# Notes on a 69-residue minibinder for a TIGR03067 domain-containing protein

The target is a TIGR03067 domain-containing protein from *Altererythrobacter* sp. Root672.

Target sequence: MSVLLAAATFAAPASAQSFVGEWRATAQAPDGEISETLTVEKTADGFSVTAKDVQPPPAEGMSAGPGMEIKLEGDSFSYKRIVSTPQGPLEIVYNGTVTGDTFTGTGEIMGFSVPYNGVRVKK

Starting binder sequence: SPYAGFTPKQREVAELALEIAEKLREEHGPGKSNFRYVEAAPDAFAEFLRRMSDEQLDANIERFKELLQ

The predicted pose of the binder on its target:
Amino acid sequence: MSVLLAAATFAAPASAQSFVGEWRATAQAPDGEISETLTVEKTADGFSVTAKDVQPPPAEGMSAGPGMEIKLEGDSFSYKRIVSTPQGPLEIVYNGTVTGDTFTGTGEIMGFSVPYNGVRVKK
Amino acid sequence: SPYAGFTPKQREVAELALEIAEKLREEHGPGKSNFRYVEAAPDAFAEFLRRMSDEQLDANIERFKELLQ
Repeated sequence: MSVLLAAATFAAPASAQSFVGEWRATAQAPDGEISETLTVEKTADGFSVTAKDVQPPPAEGMSAGPGMEIKLEGDSFSYKRIVSTPQGPLEIVYNGTVTGDTFTGTGEIMGFSVPYNGVRVKK
Repeated sequence: SPYAGFTPKQREVAELALEIAEKLREEHGPGKSNFRYVEAAPDAFAEFLRRMSDEQLDANIERFKELLQ
């Protein structure tokens, strides 16, 4: 004699990867601070990372592509971007950890490591 | 030379980066690390290095030496 309780189907929350969201991200480059509005979204095929409102504005002939090789796991993230320059494409690799409404991490460019931090943008 | 006018500290950073690039190329093959740019894009690498403060140079020297151990 036993009554079986219906098993609740539990789907993982859509925001299980805490890097998903919108951020004001800052890198401490040699010339000074570079900031941008970073949008991290879950997509059908994985994730997307895009940026806008880069300050200071990029130099002429310089542009950054979208995030690639995006790996989000719990509070940790990594992703790569290609920066187009007059001397050709350069790779930047980002790694970091989210804590609540902030993230801390690093950006690696040409072997050098610079701080990469962010604050979540609220609507 | 892309390294014209380098201070001794800037030159040390560049030499360490080249050594790391060679080590990683031997271990993993060409084009496998961000250090490849010291050889593949020396003008960009040198310009990035010229903009570093003494503190940034010191931090990178220590980091690069650890990578070579």

Everything below, structures and binding outcomes alike, was computed; nothing was measured in a lab.

## 1. R36→Y and N60→Q

The first mutant carried two mutations. On the binder's helix 2, R36 formed a salt bridge with the target's E91. On helix 4, N60 packed against the target's F112. Once the R36→Y, N60→Q variant was considered, binding to the target was expected to increase relative to the starting design, so it became the best design so far. Y36 had no steady contact with the target, while Q60 still packed on F112 and added a side-chain H-bond to the backbone of S113. Nearby, binder N34 gained an H-bond to the backbone of I109 but lost a backbone-to-backbone one with G111. The longer polar Q60 may have helped, but the two mutations were never separated.

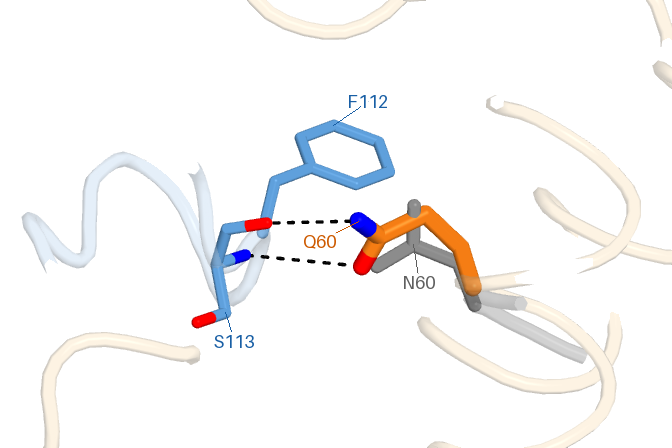
Close-up of N60→Q near the target's F112 and S113, with the old side chain in gray, the new one in orange and the target's residues in blue. Each close-up shows one of several predicted models, with close polar atoms joined by dashes; a bond that most other predictions lack is treated as absent in the text.

## 2. Y37→F

Y37 sat on helix 2 and packed against the target's L90, E91 and M110. This mutation removed only its hydroxyl group. Y37→F yielded a binder that, compared to the best design so far, was predicted to grip the target far less firmly, and it was dropped. F37 packed on the same three residues, so the modelled contacts don't explain the size of the drop. Since the hydroxyl was the only thing removed, its polarity probably mattered here.

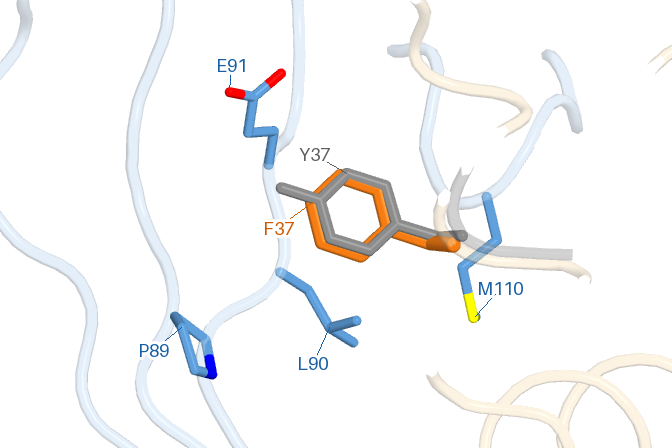
Close-up of Y37→F beside the target's P89, L90, E91 and M110.

## 3. F45→L

F45, on helix 3, packed against the target's M110 and F112. Variant F45→L, scored against the target: a predicted loss in affinity, plain but not among the largest kind. The best design so far stayed as it was. L45 kept its contact with F112 and lost the one with M110. Binder residues V38 and A44 picked up new packing on M110 and L90, apparently without making up the difference. Leucine is smaller than phenylalanine and has no aromatic ring, which probably left this hydrophobic patch less well filled.

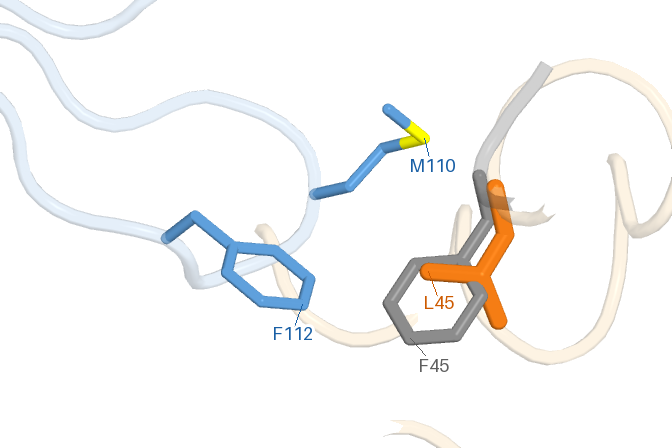
Close-up of F45→L beside the target's M110 and F112.

## 4. F64→T

F64, on helix 4, packed against the target's G111 and F112. The mutation put a small, partly polar threonine there. Relative to the best design so far, F64→T was predicted to weaken the association with the target by a large margin, and it was not kept. The model could not place T64 with any confidence. Threonine offers much less hydrophobic surface than phenylalanine, a likely reason for the loss beside an aromatic residue like F112.

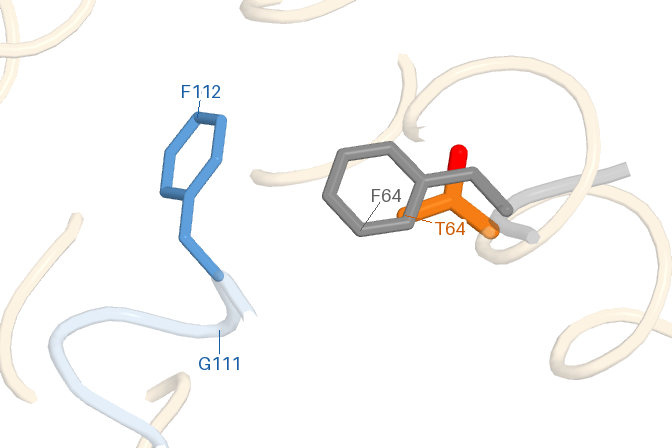
Close-up of F64→T beside the target's G111 and F112.

## 5. F48→L

F48 was in the middle of helix 3 and packed against four target residues: P30, I109, M110 and F112. The mutation kept the position hydrophobic but gave up the aromatic ring. Binding with F48→L was predicted to worsen greatly, and the best design so far was unchanged. L48 had no reliable placement in the model. Being hydrophobic was evidently not enough; the larger, aromatic side chain seems to have suited this pocket of mostly hydrophobic residues.

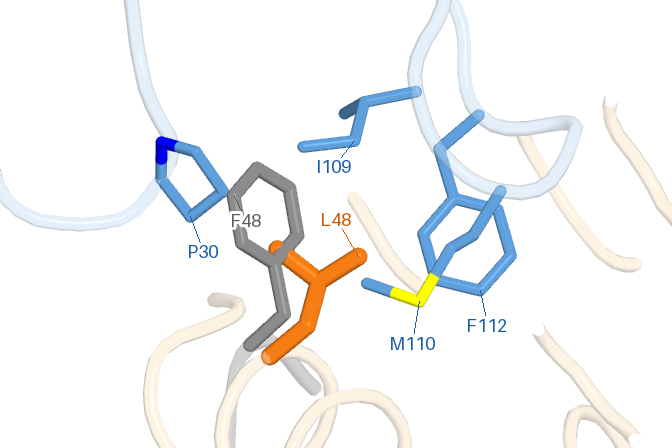
Close-up of F48→L beside the target's P30, I109, M110 and F112.

## 6. Q56→F

Q56, on helix 4, made only slight contact with the target's Q28, A29 and P30. The mutation exchanged a polar side chain for a large aromatic one. Once the Q56→F variant was considered, binding to the target was expected to decrease relative to the best design so far, by a plain margin, and the mutation was not carried forward. Yet F56 packed on P30, F112 and V114, more than Q56 had managed. The contacts don't explain this result, which is a useful caution: more packing in a model need not mean better predicted binding.

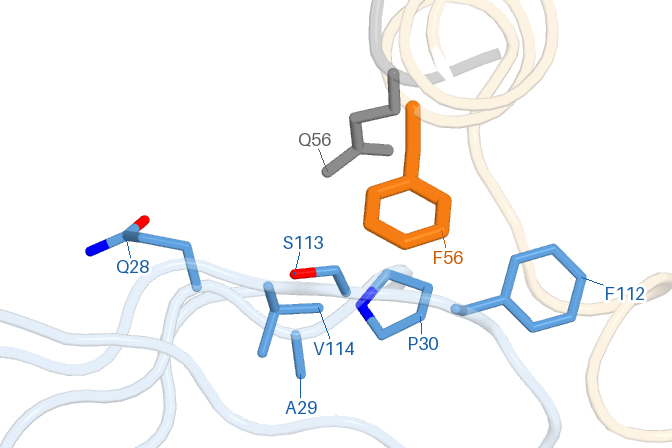
Close-up of Q56→F near the target's Q28, A29, P30, F112, S113 and V114.

## 7. L49→F

L49 was on helix 3, next to F48, and packed against the target's F112. The mutation made the side chain larger and aromatic. L49→F yielded a binder that, compared to the best design so far, was predicted to grip the target far less firmly, so L49 stayed. F49 could not be positioned with confidence. The likeliest reason is size: the space near F112 may have had no room for another large ring at this position.

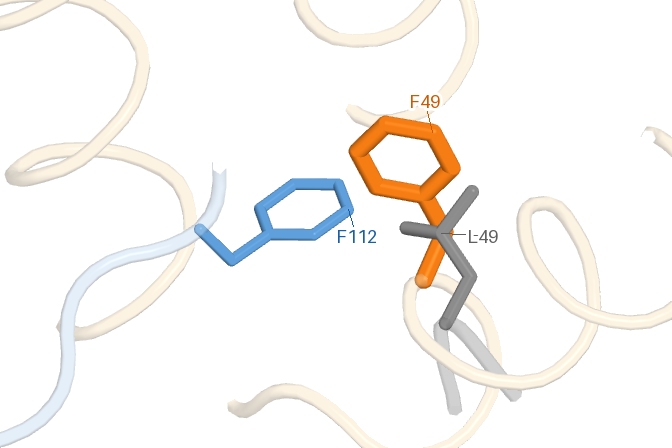
Close-up of L49→F beside the target's F112.

## 8. F35→D

F35, on helix 2, packed against the target's G111. The mutation replaced a hydrophobic ring with a small, negatively charged side chain. Variant F35→D, scored against the target: a large predicted loss in affinity. The best design so far was retained. The model gave D35 no dependable position. Aspartate cannot replace the hydrophobic surface of phenylalanine, and its charge is costly to bury, which probably accounts for the drop.

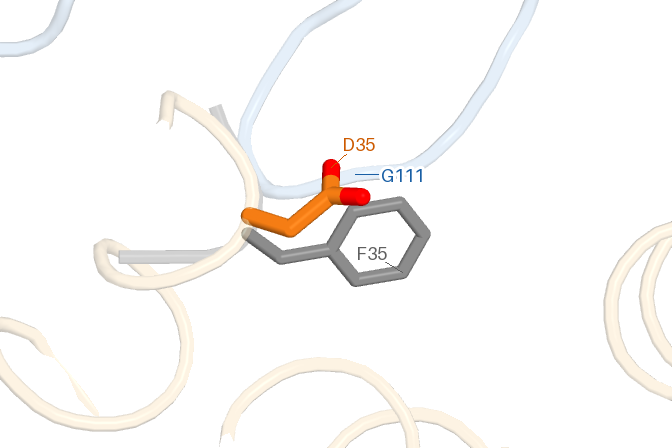
Close-up of F35→D near the target's G111, with the variant laid onto the earlier design's pose.

## 9. N34→Q and L49→V

This mutant changed two helices at once. On helix 2, the side chain of N34 formed H-bonds to the backbone of the target's E91, I109, M110 and G111, and packed on E108 and I109. On helix 3, L49 packed on F112. Relative to the best design so far, N34→Q with L49→V was not predicted to alter the association with the target, and the earlier design was kept. Q34 held all of those H-bonds except the one to I109, and V49 still packed on F112. Binder Y37 gained an H-bond to the backbone of E91, while V13 lost its packing on F112. Small gains and losses may have cancelled out, though the pair can't show what either mutation did alone.

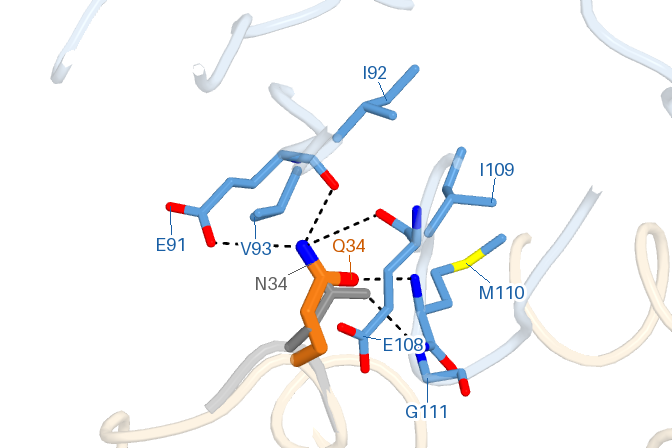
Close-up of N34→Q beside the target's E91, I92, V93, E108, I109, M110 and G111.

## 10. M52→V

M52, in the loop after helix 3, packed against the target's P30 and F112. The mutation left a shorter hydrophobic side chain. Binding with M52→V was predicted to worsen greatly, and M52 remained in the best design so far. V52 still packed on both residues, and binder F35, Y37 and V38 even gained contacts with M110 or P89. But N34 lost its H-bonds to the backbone of E91, I109 and M110. Losing that polar network is the likeliest reason for the drop.

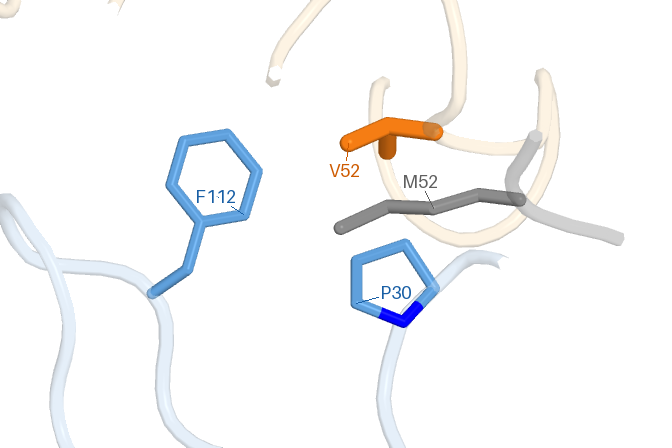
Close-up of M52→V beside the target's P30 and F112.

## 11. L49→A

Position 49 came up again, this time with alanine in place of the leucine that packed on the target's F112. Once the L49→A variant was considered, binding to the target was expected to increase relative to the best design so far, by a plain margin, and it took over that role. A49 made only slight contact with F112, and binder R63 lost its salt bridge with E108, so the contacts don't explain the gain. Taken with the poor showing of F49, it suggests that a small side chain suited this crowded spot better.

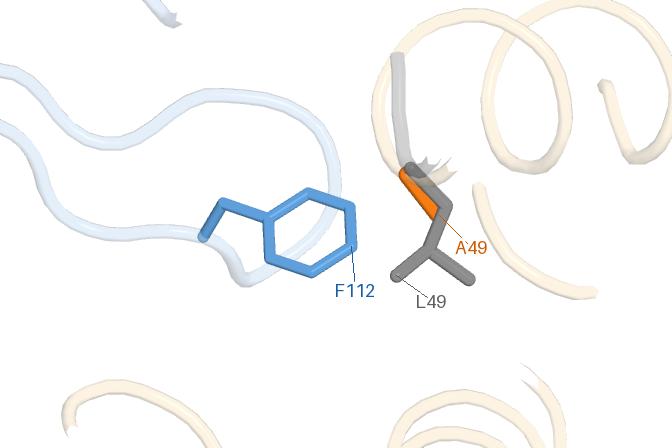
Close-up of L49→A beside the target's F112.

## 12. A41→Y

A41, in the loop between helices 2 and 3, made only slight contact with the target's L90. The mutation introduced a large side chain with both a ring and a hydroxyl. A41→Y yielded a binder that, compared to the best design so far, was predicted to grip the target more firmly, a plain gain, and it became the new best. Y41 packed on Q87, G88, P89 and L90, and its side chain formed an H-bond to the backbone of P89. The salt bridge between binder R63 and E108 also returned. Tyrosine's mix of hydrophobic and polar character probably suited this stretch of target loop.

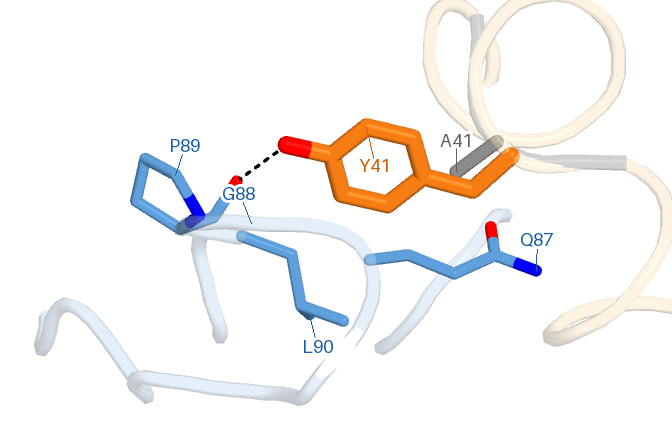
Close-up of A41→Y beside the target's Q87, G88, P89 and L90.

## 13. F35→D, on the newer background

The same mutation as in trial 8 was now made in a binder carrying A49 and Y41. F35 still packed against the target's G111. Variant F35→D, scored against the target: again a large predicted loss in affinity, and the best design so far stood. D35 once more lacked a confident position. The earlier inference still fits: a charged side chain was a poor substitute for a hydrophobic one here.

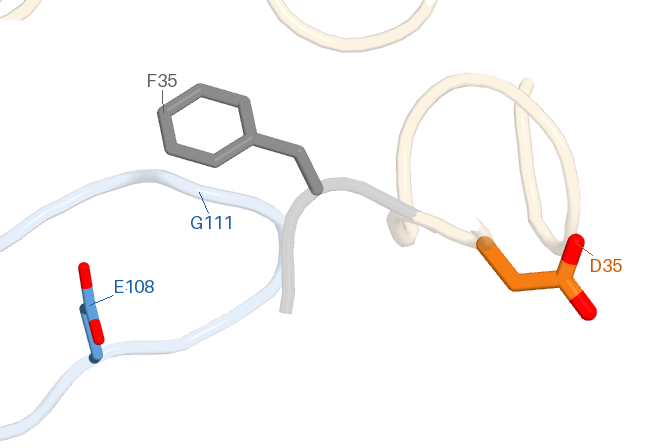
Close-up of F35→D near the target's E108 and G111, with the variant laid onto the earlier design's pose.

## 14. R63→Y

R63, on helix 4, formed a salt bridge with the target's E108, made a side-chain H-bond to the backbone of G111 and packed on S113. Relative to the best design so far, R63→Y was predicted to weaken the association with the target by a large margin, and R63 was kept. Y63 retained only the packing on S113. Elsewhere, N34 lost its H-bond to the backbone of I109, and Y41 lost its H-bond to P89 and its packing on G88. Tyrosine has no positive charge to pair with E108, which is probably a large part of the loss.

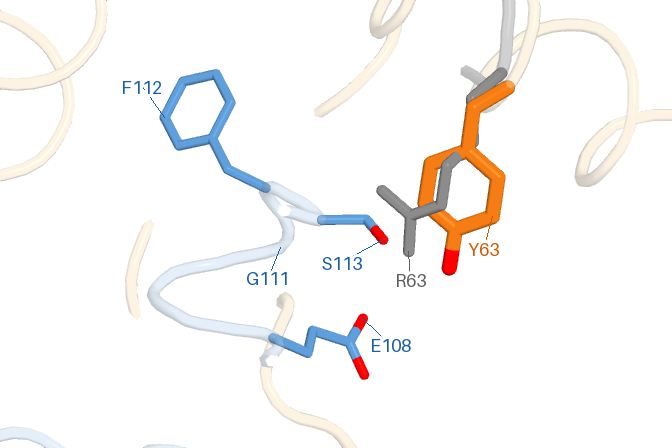
Close-up of R63→Y beside the target's E108, G111, F112 and S113.

## 15. Y37→W and F64→W

Two aromatic residues were exchanged for tryptophan together. Y37 packed on the target's L90, E91 and M110 and formed a side-chain H-bond to the backbone of E91; F64 packed on G111 and F112. Binding with Y37→W and F64→W was predicted to worsen greatly, so neither mutation was carried forward. The model placed neither tryptophan confidently. Both sites may have been too snug for the larger side chain, but the pair doesn't show which mutation did more harm.

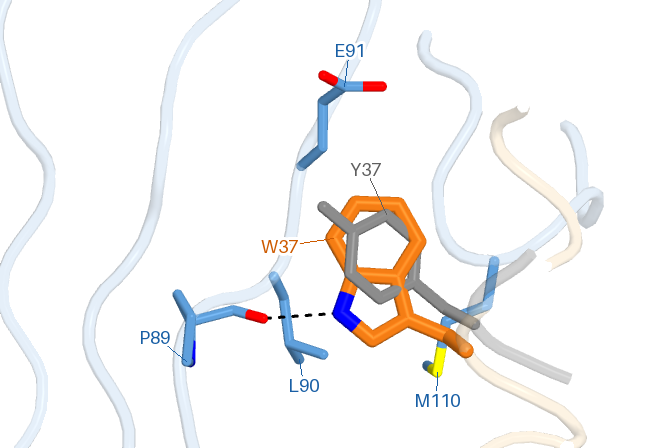
Close-up of Y37→W beside the target's P89, L90, E91 and M110.

## 16. F35→W

F35 was replaced by another aromatic residue, larger than the phenylalanine that packed on the target's G111. Once the F35→W variant was considered, binding to the target was expected to decrease sharply relative to the best design so far, which stayed in place. W35 still packed on G111. However, nearby N34 lost its H-bonds to the backbone of E91 and I109, along with its packing on I109. The extra bulk probably disturbed that neighboring polar network.

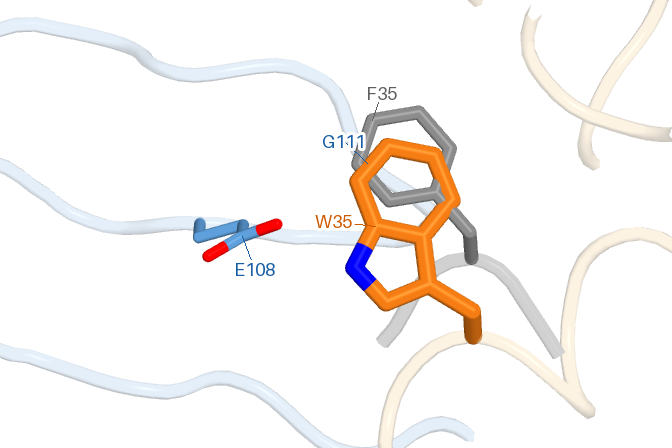
Close-up of F35→W beside the target's E108 and G111.

## 17. Y41→F and F48→Y

One mutation removed a hydroxyl and the other added one. Y41 packed on the target's Q87, G88, P89 and L90, with an H-bond to the backbone of P89; F48 packed on P30, I109, M110 and F112. Y41→F with F48→Y yielded a binder that, compared to the best design so far, was predicted to grip the target less firmly, by a plain margin, and it was set aside. F41 kept only G88 and L90, while Y48 kept all four of its contacts. Binder Y37 also lost its H-bond to E91. The lost H-bonds may be to blame, though the two mutations' effects can't be separated.

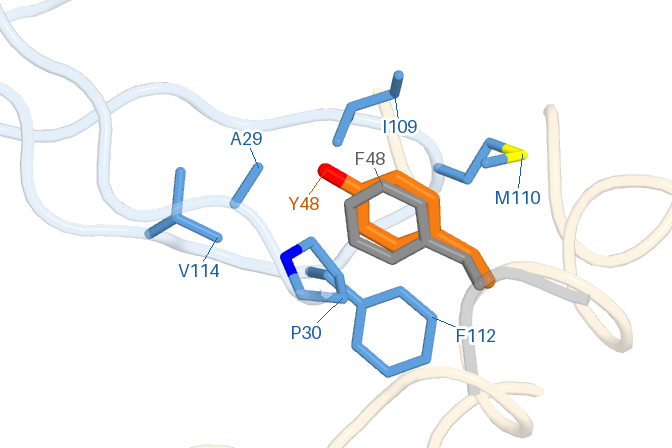
Close-up of F48→Y beside the target's A29, P30, I109, M110, F112 and V114.

## 18. F48→D

F48, still packed against the target's P30, I109, M110 and F112, was replaced by a negatively charged aspartate. Variant F48→D, scored against the target: a large predicted loss in affinity. The best design so far kept its phenylalanine. D48 had no trustworthy placement. A small charged side chain is a poor match for these mostly hydrophobic surroundings.

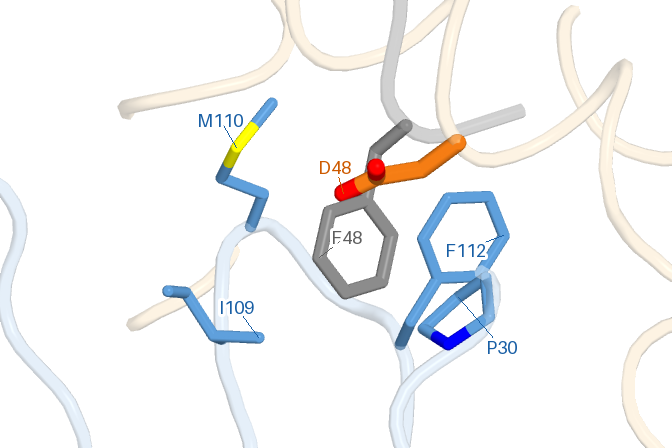
Close-up of F48→D beside the target's P30, I109, M110 and F112.

## 19. N34→P and Y37→F

Both mutations fell on helix 2. N34 formed side-chain H-bonds to the backbone of the target's E91, I109, M110 and G111 and packed on E108 and I109. Y37 packed on L90, E91 and M110 and formed an H-bond to the backbone of E91. Relative to the best design so far, N34→P with Y37→F was predicted to weaken the association with the target by a large margin, and it was rejected. P34 made only slight contact with E108, M110 and G111, while F37 kept its packing but not its H-bond. Neither new side chain could replace the lost H-bonds, the probable reason for the drop.

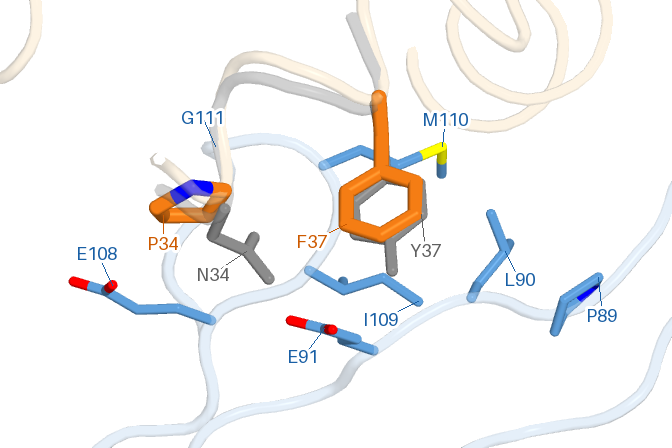
Close-up of N34→P and Y37→F beside the target's P89, L90, E91, E108, I109, M110 and G111.

## The overall best design

The best design overall was the mutant from trial 12, which carried R36→Y, N60→Q, L49→A and A41→Y. It was predicted to bind far better than the starting design.

Final binder sequence: SPYAGFTPKQREVAELALEIAEKLREEHGPGKSNFYYVEAYPDAFAEFARRMSDEQLDAQIERFKELLQ

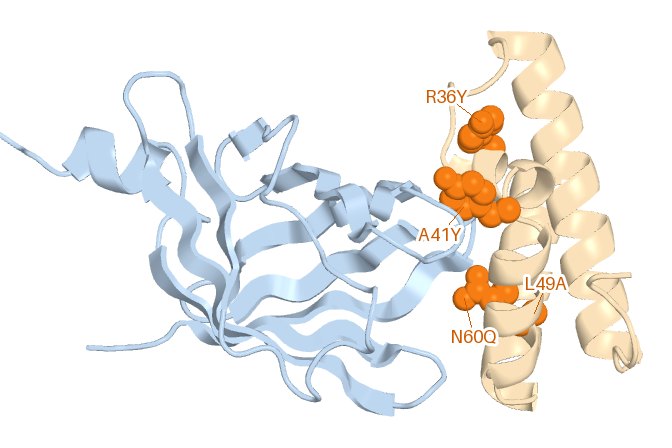
The whole final complex, with the target in pale blue, the binder in pale orange and the side chains that differ from the start shown as orange spheres.

## What this target wants from a binder

The predictions favored an aromatic core around the target's G111 and F112. Phenylalanine did best at binder positions 35 and 48, where every replacement lost ground, although tyrosine at 48 was only seen alongside another mutation. Phenylalanine was also favored over leucine at 45 and over threonine at 64. Methionine was favored over valine at 52.

Around that core, the predictions favored side chains that could H-bond to the target's backbone. Asparagine served well at 34, with glutamine a possible stand-in. Tyrosine was preferred at 37, and at 41 it clearly improved on alanine. Arginine at 63 paired its charge with E108. Glutamine at 60 looked promising, but it arrived together with Y36, so its share of the gain is uncertain.

Position 49 favored a small residue, with alanine ahead of leucine and phenylalanine far behind. The predictions advised against aspartate at 35 or 48, tryptophan at 35, and phenylalanine at 56 despite its added packing. They also gave a broader warning: contacts alone did not always foretell the outcome.